Side-chain changes in a nanobody against a DUF3145 domain-containing protein

The target, a DUF3145 domain-containing protein: MSTSELTSGVVYIHSAPGAVCPHVERAVADVLGTRCALRWTAQPAAPGQLRAEYVWSSAPGTGARLAAALLAWPILRFEITEDPSAGVDGERFSHVPDLGLWRGRTGANGDIVVGEDQLRTLVAECRDAESFRHRATELLGSSWDEALEPFRSSGEGPPVERLHSVG

The starting nanobody, numbered sequentially along its chain: QVQLQESGGGLVQAGGSLRLSCAASGTTSSINDTGWYRQAPGKERELVAGILNDGTTFYADSVKSRFTISRDNAKNTVYLQMNSLKPEDTAVYYCAATSTDPDYESYWGQGTQVTVSS

Backbone model:
């Protein structure tokens, strides 16, 4: 009811060139309608690039708006989560420069939701079991998870305080 | 310490081309990325294009497909090839570099004027 008007989630920037960081902050701030200064640290998995995490709370559908805004910079590696809320499934977004954007719905219990039409398409198009398995694992976002894992597990370097102003 | 010097600006007619150069000197081995920025009168400075040490490039939407950033490592020089120039590209263009050592320092050139006449 009225308590379901907000949801929450996290923006994970796994890698961003320093030059892009102010534009990421502007994009996030514009979507959320608030000033947003992310805490940038060095990303060991991509020397010379930065990472940040930002927890947010806003209306349902904000995760998609954040993803759309960050896609202005395809060099980014990012993930966005949006928690489920009353009457609205959760969502997850993962972006990798060479793979593009993956988007998945999560049910009330957190499971990825795969549509009936999506499965029917795989059955109709795949020529063998290997092709089907590959397509199915990509539908579940496995390729994005695999690509992003080194960035998630590498820890973080020292804080960075002298980024360019957003221009 | 890194010093950056831009060159190649000037006056050009709409539809024309210019090539900007950003020559780096000093402790250039610590440079992580180099970018081109521009600032028109009364506007905020904006990122135009950048290039990472591994050769990866990225561009602002407003210049995508018209501008190309490149690097000559032997000369420690980064170039911005600007084609199909428009009057709205008129600005002072700045080269900037960031270093991972120490503390992700940023270094800026003095700027070079680009004027595109209609």
């Amino acid at each position: 009811m009225s308590t379901s008007e907000l949801t929450s989630g996290v923006v994970y920037i796994h890698s961003a060139p320093g030059a892009v960081c102010p534009h990421v902050e502007r994009a996030v701030a514009d979507v959320l309608g608030t000033r947003c200064a992310l805490r940038w640290t060095a990303q060991p998995a991509a020397p010379g690039q930065l990472r940040a995490e930002y927890v947010w709370s806003s209306a349902p559908g904000t995760g998609a708006r954040l993803a759309a805004a960050l896609l202005a910079w395809p060099i980014l590696r990012f993930e966005i989560t949006e928690d489920p809320s009353a009457g609205v499934d959760g969502e997850r977004f993962s972006h990798v420069p060479d793979l593009g954007l993956w988007r998945g719905r999560t049910g009330a219990n957190g499971d990825i939701v795969v549509g009936e039409d999506q499965l029917r398409t795989l059955v109709a198009e795949c020529r063998d079991a290997e092709s089907f398995r590959h397509r199915a694992t990509e539908l579940l976002g496995s390729s994005w998870d695999e690509a992003l894992e080194p960035f998630r597990s590498s820890g973080e370097g020292p804080p960075v305080e002298r980024l360019h102003s957003v221009g | 310490q890194v010093q950056l010097q831009e060159s190649g600006g000037g006056l050009v007619q709409a539809g024309g081309s210019l090539r900007l150069s950003c020559a780096a000197s000093g402790t250039t081995s610590s440079i992580n990325d180099t970018g081109w920025y521009r600032q028109a009168p009364g506007k905020e400075r904006e990122l135009v294009a950048g290039i990472l040490n591994d050769g990866t490039t990225f561009y602002a939407d407003s210049v995508k497909s018209r501008f190309t950033i490149s690097r000559d490592n032997a000369k420690n020089t980064v170039y911005l090839q600007m084609n199909s120039l428009k009057p709205e590209d008129t600005a002072v263009y700045y080269c900037a570099a960031t270093s991972t050592d120490p503390d992700y320092e940023s270094y800026w050139g003095q700027g070079t004027q680009v004027t595109v006449s209609s």

All structures and effects came from comparing computed predictions, and none was measured.

The first trial put lysine in place of the binder's Asp33 (CDR1), isoleucine in place of Leu52 (CDR2) and glutamate in place of Tyr104 (CDR3). The predicted interface was far worse than that of the parent sequence, the best design so far. Asp33 had grazed the target's Pro17, Gly18 and Ala19, Leu52 had rested on Pro17, and Tyr104 had lain against Leu50 and Val160 while hydrogen-bonding to the Gly48 backbone. The variant had no reliable pose, and no single change could be blamed.

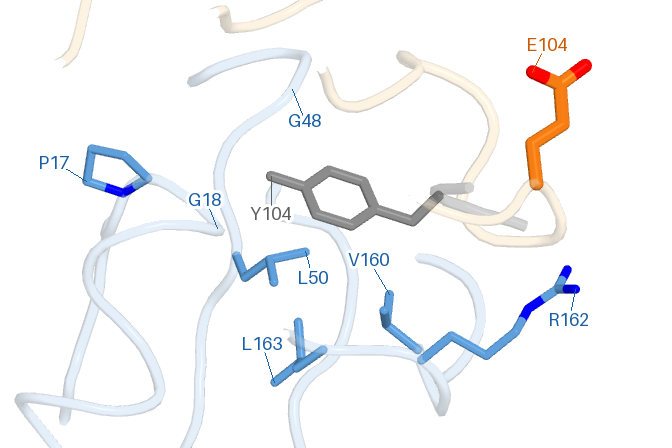
Glutamate in place of Tyr104, overlaid on the parent pose near the target's Gly48, Leu50 and Val160, with the old side chain gray, the new one orange and target residues blue. Here and below, any dashes link polar atoms that lie close in one sampled model; a bond that most other predictions lack is treated as absent in the text.

The second trial put alanine in place of both Phe58 (CDR2) and Ser106 (CDR3), and isoleucine in place of Tyr104. This was likely a large setback for predicted binding. Phe58 had covered the target's nonpolar Pro17, Ala19, Val20 and Ile75, and Ser106 had touched its His164. Losing two aromatic rings may explain why no dependable pose remained.

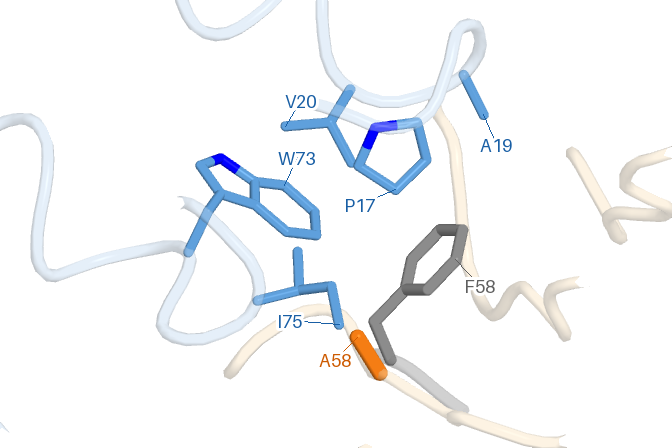
Alanine in place of Phe58, overlaid on the parent pose near the target's Pro17, Ala19, Val20 and Ile75.

Given leucine in place of Glu105 (CDR3), the model expected greatly diminished binding. The glutamate had formed a salt bridge with the target's Arg162. Leucine cannot pair with a charge, which plausibly left the pose uncertain.

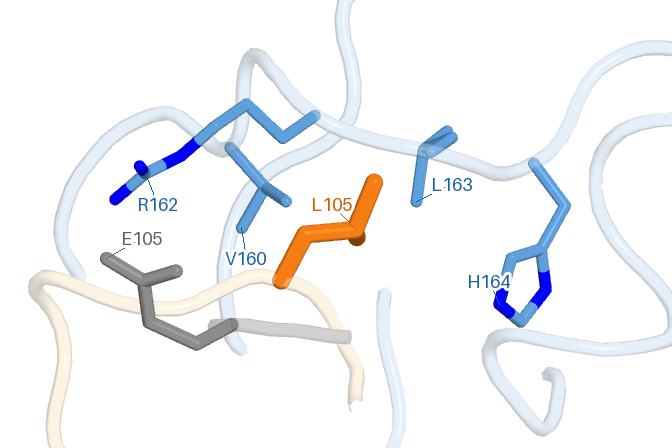
Leucine in place of Glu105, overlaid on the parent pose near the target's Arg162.

Valine in place of Thr56 (CDR2), with alanine in place of Pro102 and glycine in place of Ser106 (both CDR3), made the binder presumably far inferior in predicted binding. Thr56 had leaned on the target's Ile75, while Pro102 had no lasting contact. No trustworthy pose emerged, perhaps because removing proline and adding glycine loosened CDR3.

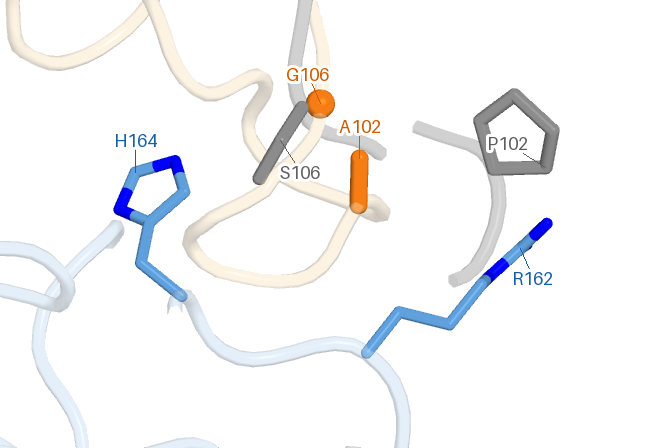
Glycine in place of Ser106 and alanine in place of Pro102, overlaid on the parent pose near the target's Arg162 and His164.

With isoleucine alone in place of Leu52, the predicted interface was better than the parent's. Both side chains rested on the target's Pro17, but the pose shifted. The binder's Asp33 now met Pro17 and Gly18 and hydrogen-bonded to the Gly18 backbone, while Tyr104 left the target's Val160. Branching nearer the main chain may have seated the binder more snugly. This variant became the parent sequence.

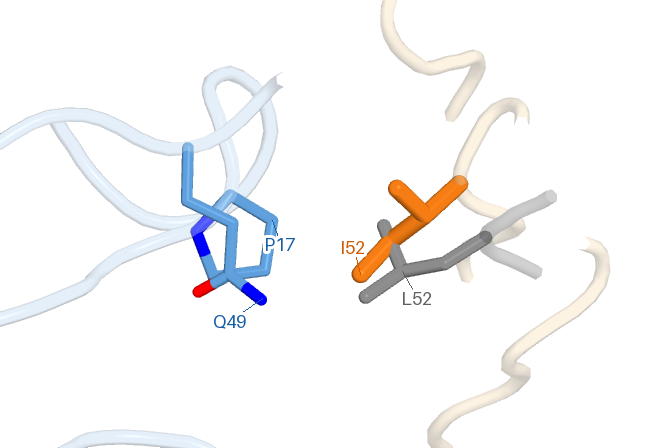
Isoleucine in place of Leu52, beside the target's Pro17 and Gln49.

The next trial combined glutamate in place of Asn32 (CDR1), asparagine in place of Asp33 and phenylalanine in place of Tyr104. It was likely a large setback for modelled binding, and gave no credible pose. Asn32 had touched the target's Gly48, Tyr104 its Ala42 and Leu50, and Asp33 had hydrogen-bonded to its backbone at Gly18 and Ala19. Neutral asparagine may hold those backbone groups less well, though that change was not isolated.

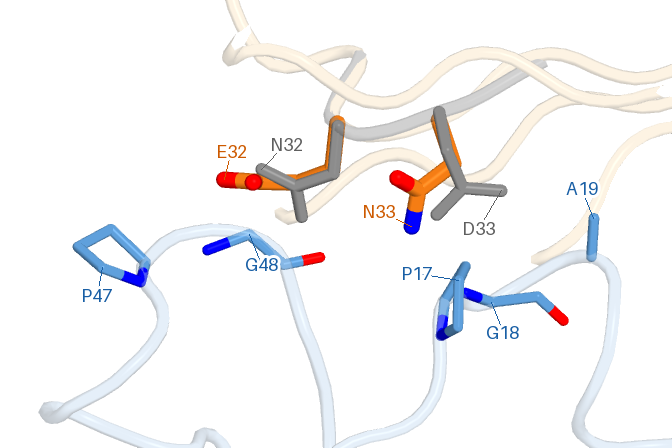
Asparagine in place of Asp33 and glutamate in place of Asn32, overlaid on the parent pose near the target's Gly18, Ala19 and Gly48.

Given serine in place of Thr56, the model expected much diminished binding. Either residue only brushed the target's Ile75, so the local contact did not explain the result. The pose moved, however, parting the binder's Asp33 from Gly18 and Tyr104 from Ala42, and breaking a hydrogen bond from its Arg45 backbone to the target's Arg26.

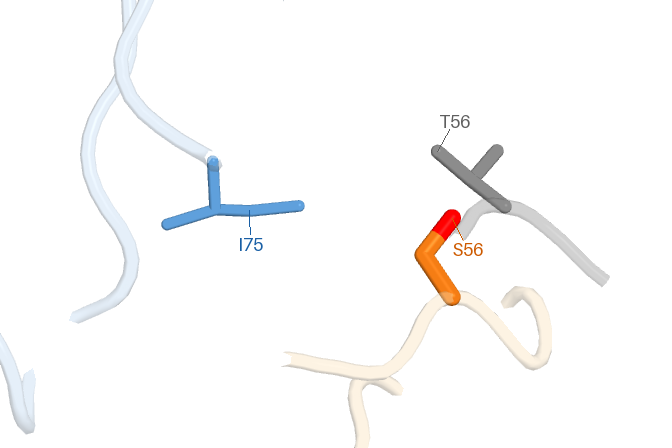
Serine in place of Thr56, beside the target's Ile75.

In terms of predicted binding, glutamate in place of Asp33 made the binder superior to the parent sequence. The longer acid kept the hydrogen bonds to the target's Gly18 and Ala19 backbone, at the start of a helix, where exposed amide groups generally welcome negative charge. Its reach apparently let the binder resettle, bringing Thr56 against the target's Ile75 and Tyr104 back to Val160, although framework contacts with Ala19, Val20 and Arg26 were lost. The change was carried forward.

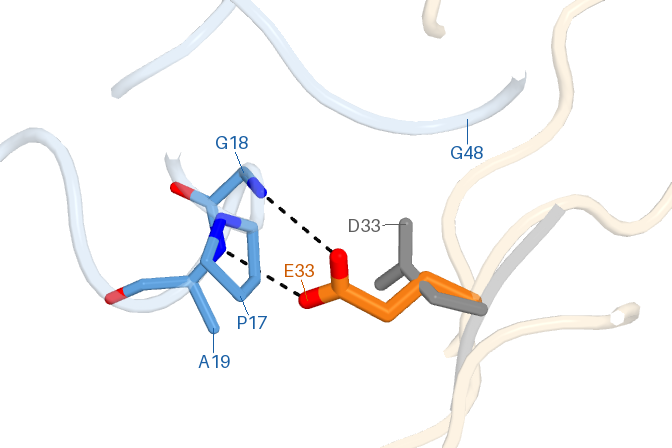
Glutamate in place of Asp33 near the target's Gly18 and Ala19, with the old binder overlaid on the new pose.

With serine in place of Glu33, valine in place of Ile52 and glycine in place of Phe58, the predicted interface was far worse than the parent's. Ile52 had lain against the target's Pro17 and Gln49. All three changes shortened side chains around the stretch from Pro17 to Val20, probably leaving too little to define a pose.

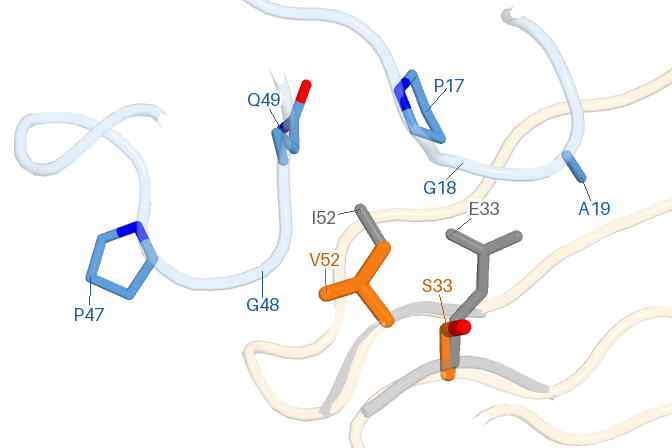
Serine in place of Glu33 and valine in place of Ile52, overlaid on the parent pose near the target's Pro17, Gly18, Ala19 and Gln49.

Aspartate in place of Asn53 (CDR2) was likely a wash for predicted binding. Asparagine had no persistent contact, and aspartate merely skimmed the target's Pro47. The binder's Glu33, Tyr104 and Ser106 picked up contacts with Pro17, Gly48 and His164 respectively, while Ile52 left Gln49. The position seemed peripheral, and the parent sequence stayed.

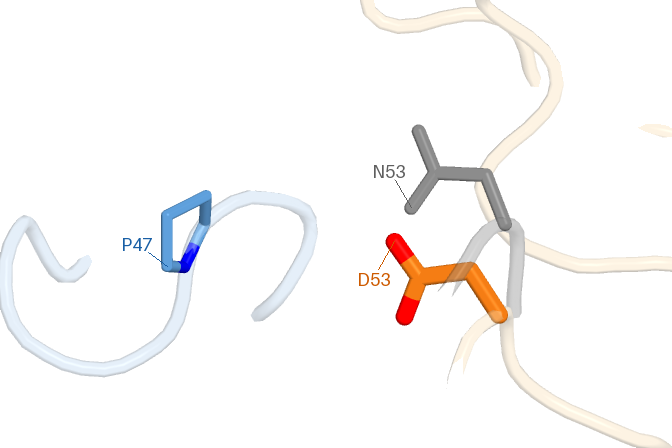
Aspartate in place of Asn53, beside the target's Pro47.

Given phenylalanine alone in place of Tyr104, the model expected diminished binding. Both rings lay against the target's Leu50 and Val160. The hydroxyl thus appeared to matter, though the contacts did not show why.

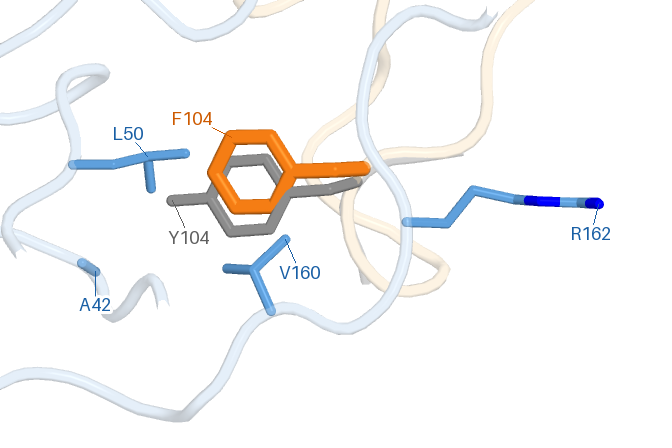
Phenylalanine in place of Tyr104, beside the target's Leu50 and Val160.

Tryptophan in place of Phe58 made the binder presumably far inferior in modelled binding. Phenylalanine had fitted against the target's Pro17, Ala19, Val20 and Ile75, whereas tryptophan yielded no reliable pose. The double ring may have been too bulky for that patch.

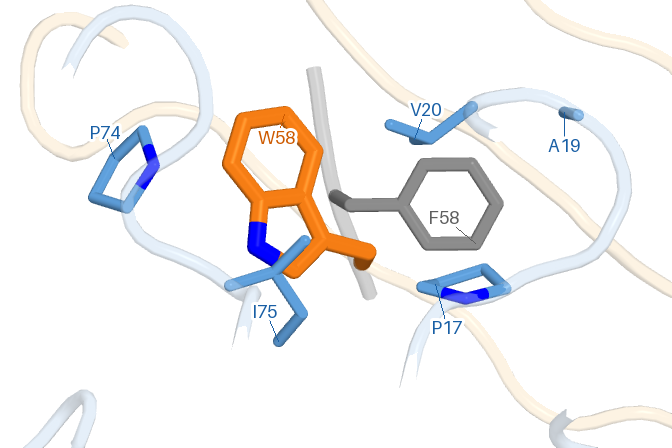
Tryptophan in place of Phe58, near the target's Pro17, Ala19, Val20 and Ile75.

With proline in place of Ile52, the predicted interface was far worse than the parent's, and the pose was undetermined. Proline offers less reach toward the target's Pro17 and Gln49, and its constrained backbone may have distorted CDR2.

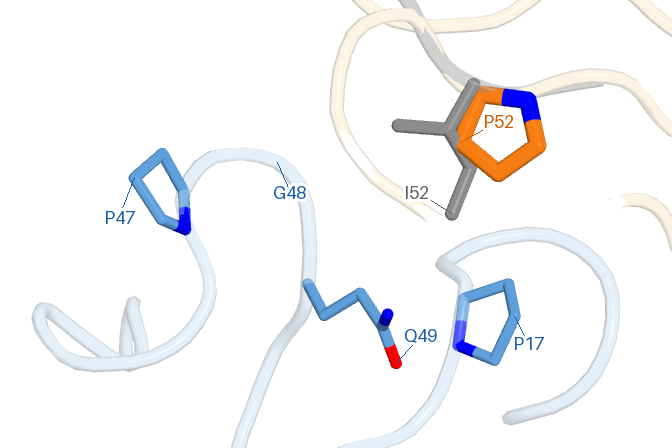
Proline in place of Ile52, overlaid on the parent pose near the target's Pro17 and Gln49.

Valine in place of Phe58 was likely a large setback for predicted binding, with no settled pose. Though nonpolar, valine was probably too short to span the target's Pro17, Ala19, Val20 and Ile75.

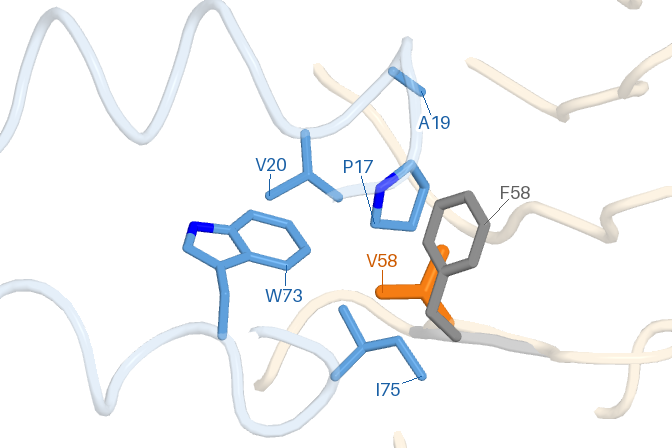
Valine in place of Phe58, overlaid on the parent pose near the target's Pro17, Ala19, Val20 and Ile75.

Given arginine in place of Glu33, the model expected greatly diminished binding and could not place the binder with confidence. Glutamate had accepted hydrogen bonds from the target's Gly18 and Ala19 backbone. Arginine, a positively charged donor, presumably could not take over that role.

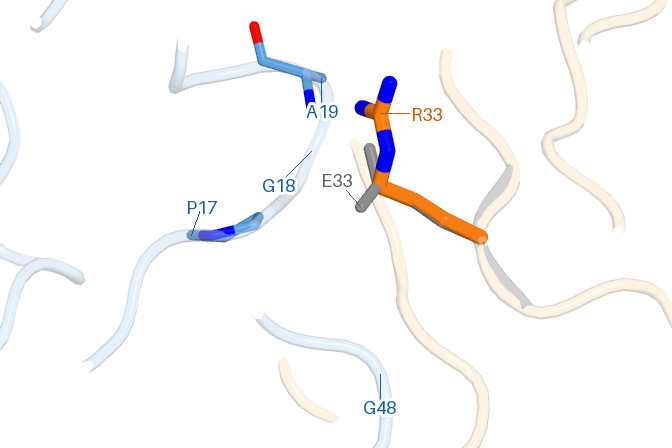
Arginine in place of Glu33, overlaid on the parent pose near the target's Gly18 and Ala19.

Methionine in place of Phe58, asparagine in place of Asp103 (CDR3) and alanine in place of Ser106 made the binder presumably far inferior in predicted binding. Asp103 had sat near the target's like-charged Glu161, and Ser106 had hydrogen-bonded to its Ser165. No convincing pose remained, so any relief of repulsion was apparently outweighed, perhaps by losing the ring or the hydroxyl.

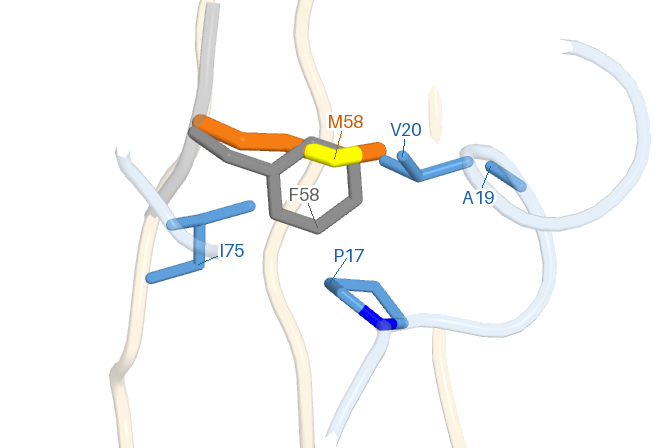
Methionine in place of Phe58, overlaid on the parent pose near the target's Pro17, Ala19, Val20 and Ile75.

With aspartate in place of Asn53, serine in place of Thr56 and arginine in place of Thr98 (CDR3), the predicted interface was better than the parent's. Arg98 reached the target's Gly18, where threonine had made no stable contact. Ser56 stayed against Ile75, and Asp53 brushed Pro47. The binder's Ile52 exchanged Gln49 for Ile75, Glu33 gained Pro17, and Tyr104 gained Gly48, while Asn32 lost its hydrogen bond to the Gly48 backbone. Alone, the aspartate had been about neutral and the serine very unfavorable in an earlier parent. Arginine was therefore a plausible contributor, but was never tried by itself. All three changes were kept.

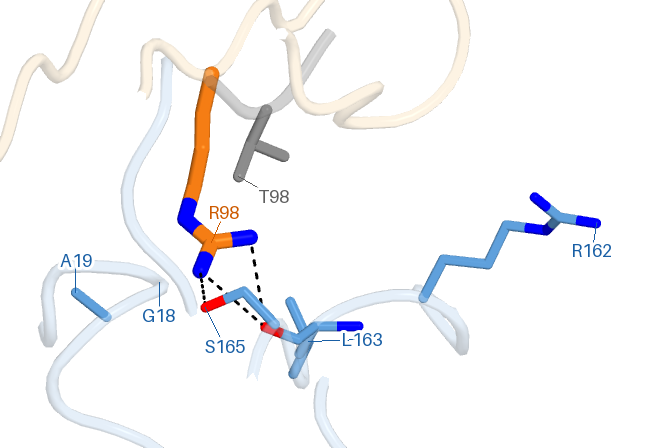
Arginine in place of Thr98, near the target's Gly18 and Ala19.

This design, carrying Glu33, Ile52, Asp53, Ser56 and Arg98, was the best overall, with a confidently modelled interface predicted to be far better than the starting one: QVQLQESGGGLVQAGGSLRLSCAASGTTSSINETGWYRQAPGKERELVAGIIDDGSTFYADSVKSRFTISRDNAKNTVYLQMNSLKPEDTAVYYCAARSTDPDYESYWGQGTQVTVSS

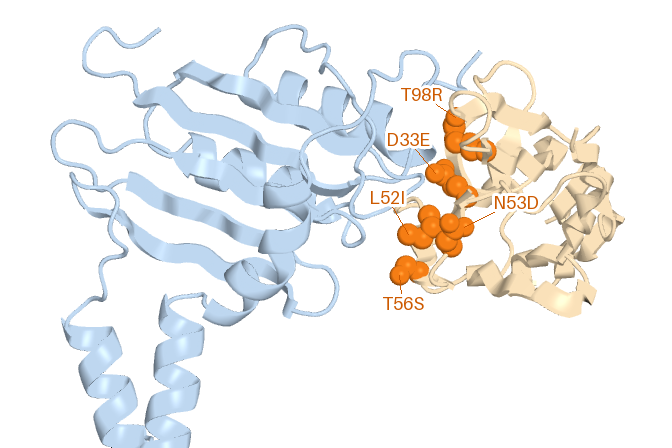
The whole final complex, with the target pale blue, the binder pale orange and side chains that differ from the start as orange spheres.

The predictions favored a binder built around the target's Pro17 to Val20 and Ile75. That called for an acid at binder position 33, preferably glutamate, facing the Gly18 and Ala19 backbone, isoleucine at 52 against Pro17, and phenylalanine at 58 across the nonpolar patch. Tyrosine at 104 suited the target's Leu50 and Val160, and arginine at 98 may have helped at Gly18. Glutamate at 105 was preferred to leucine, although its salt bridge was not among the final contacts. The predictions disfavored positive charge at 33, proline at 52, larger or smaller residues at 58 and loss of the hydroxyl at 104, while serine at 56 appeared to depend on the rest of the sequence.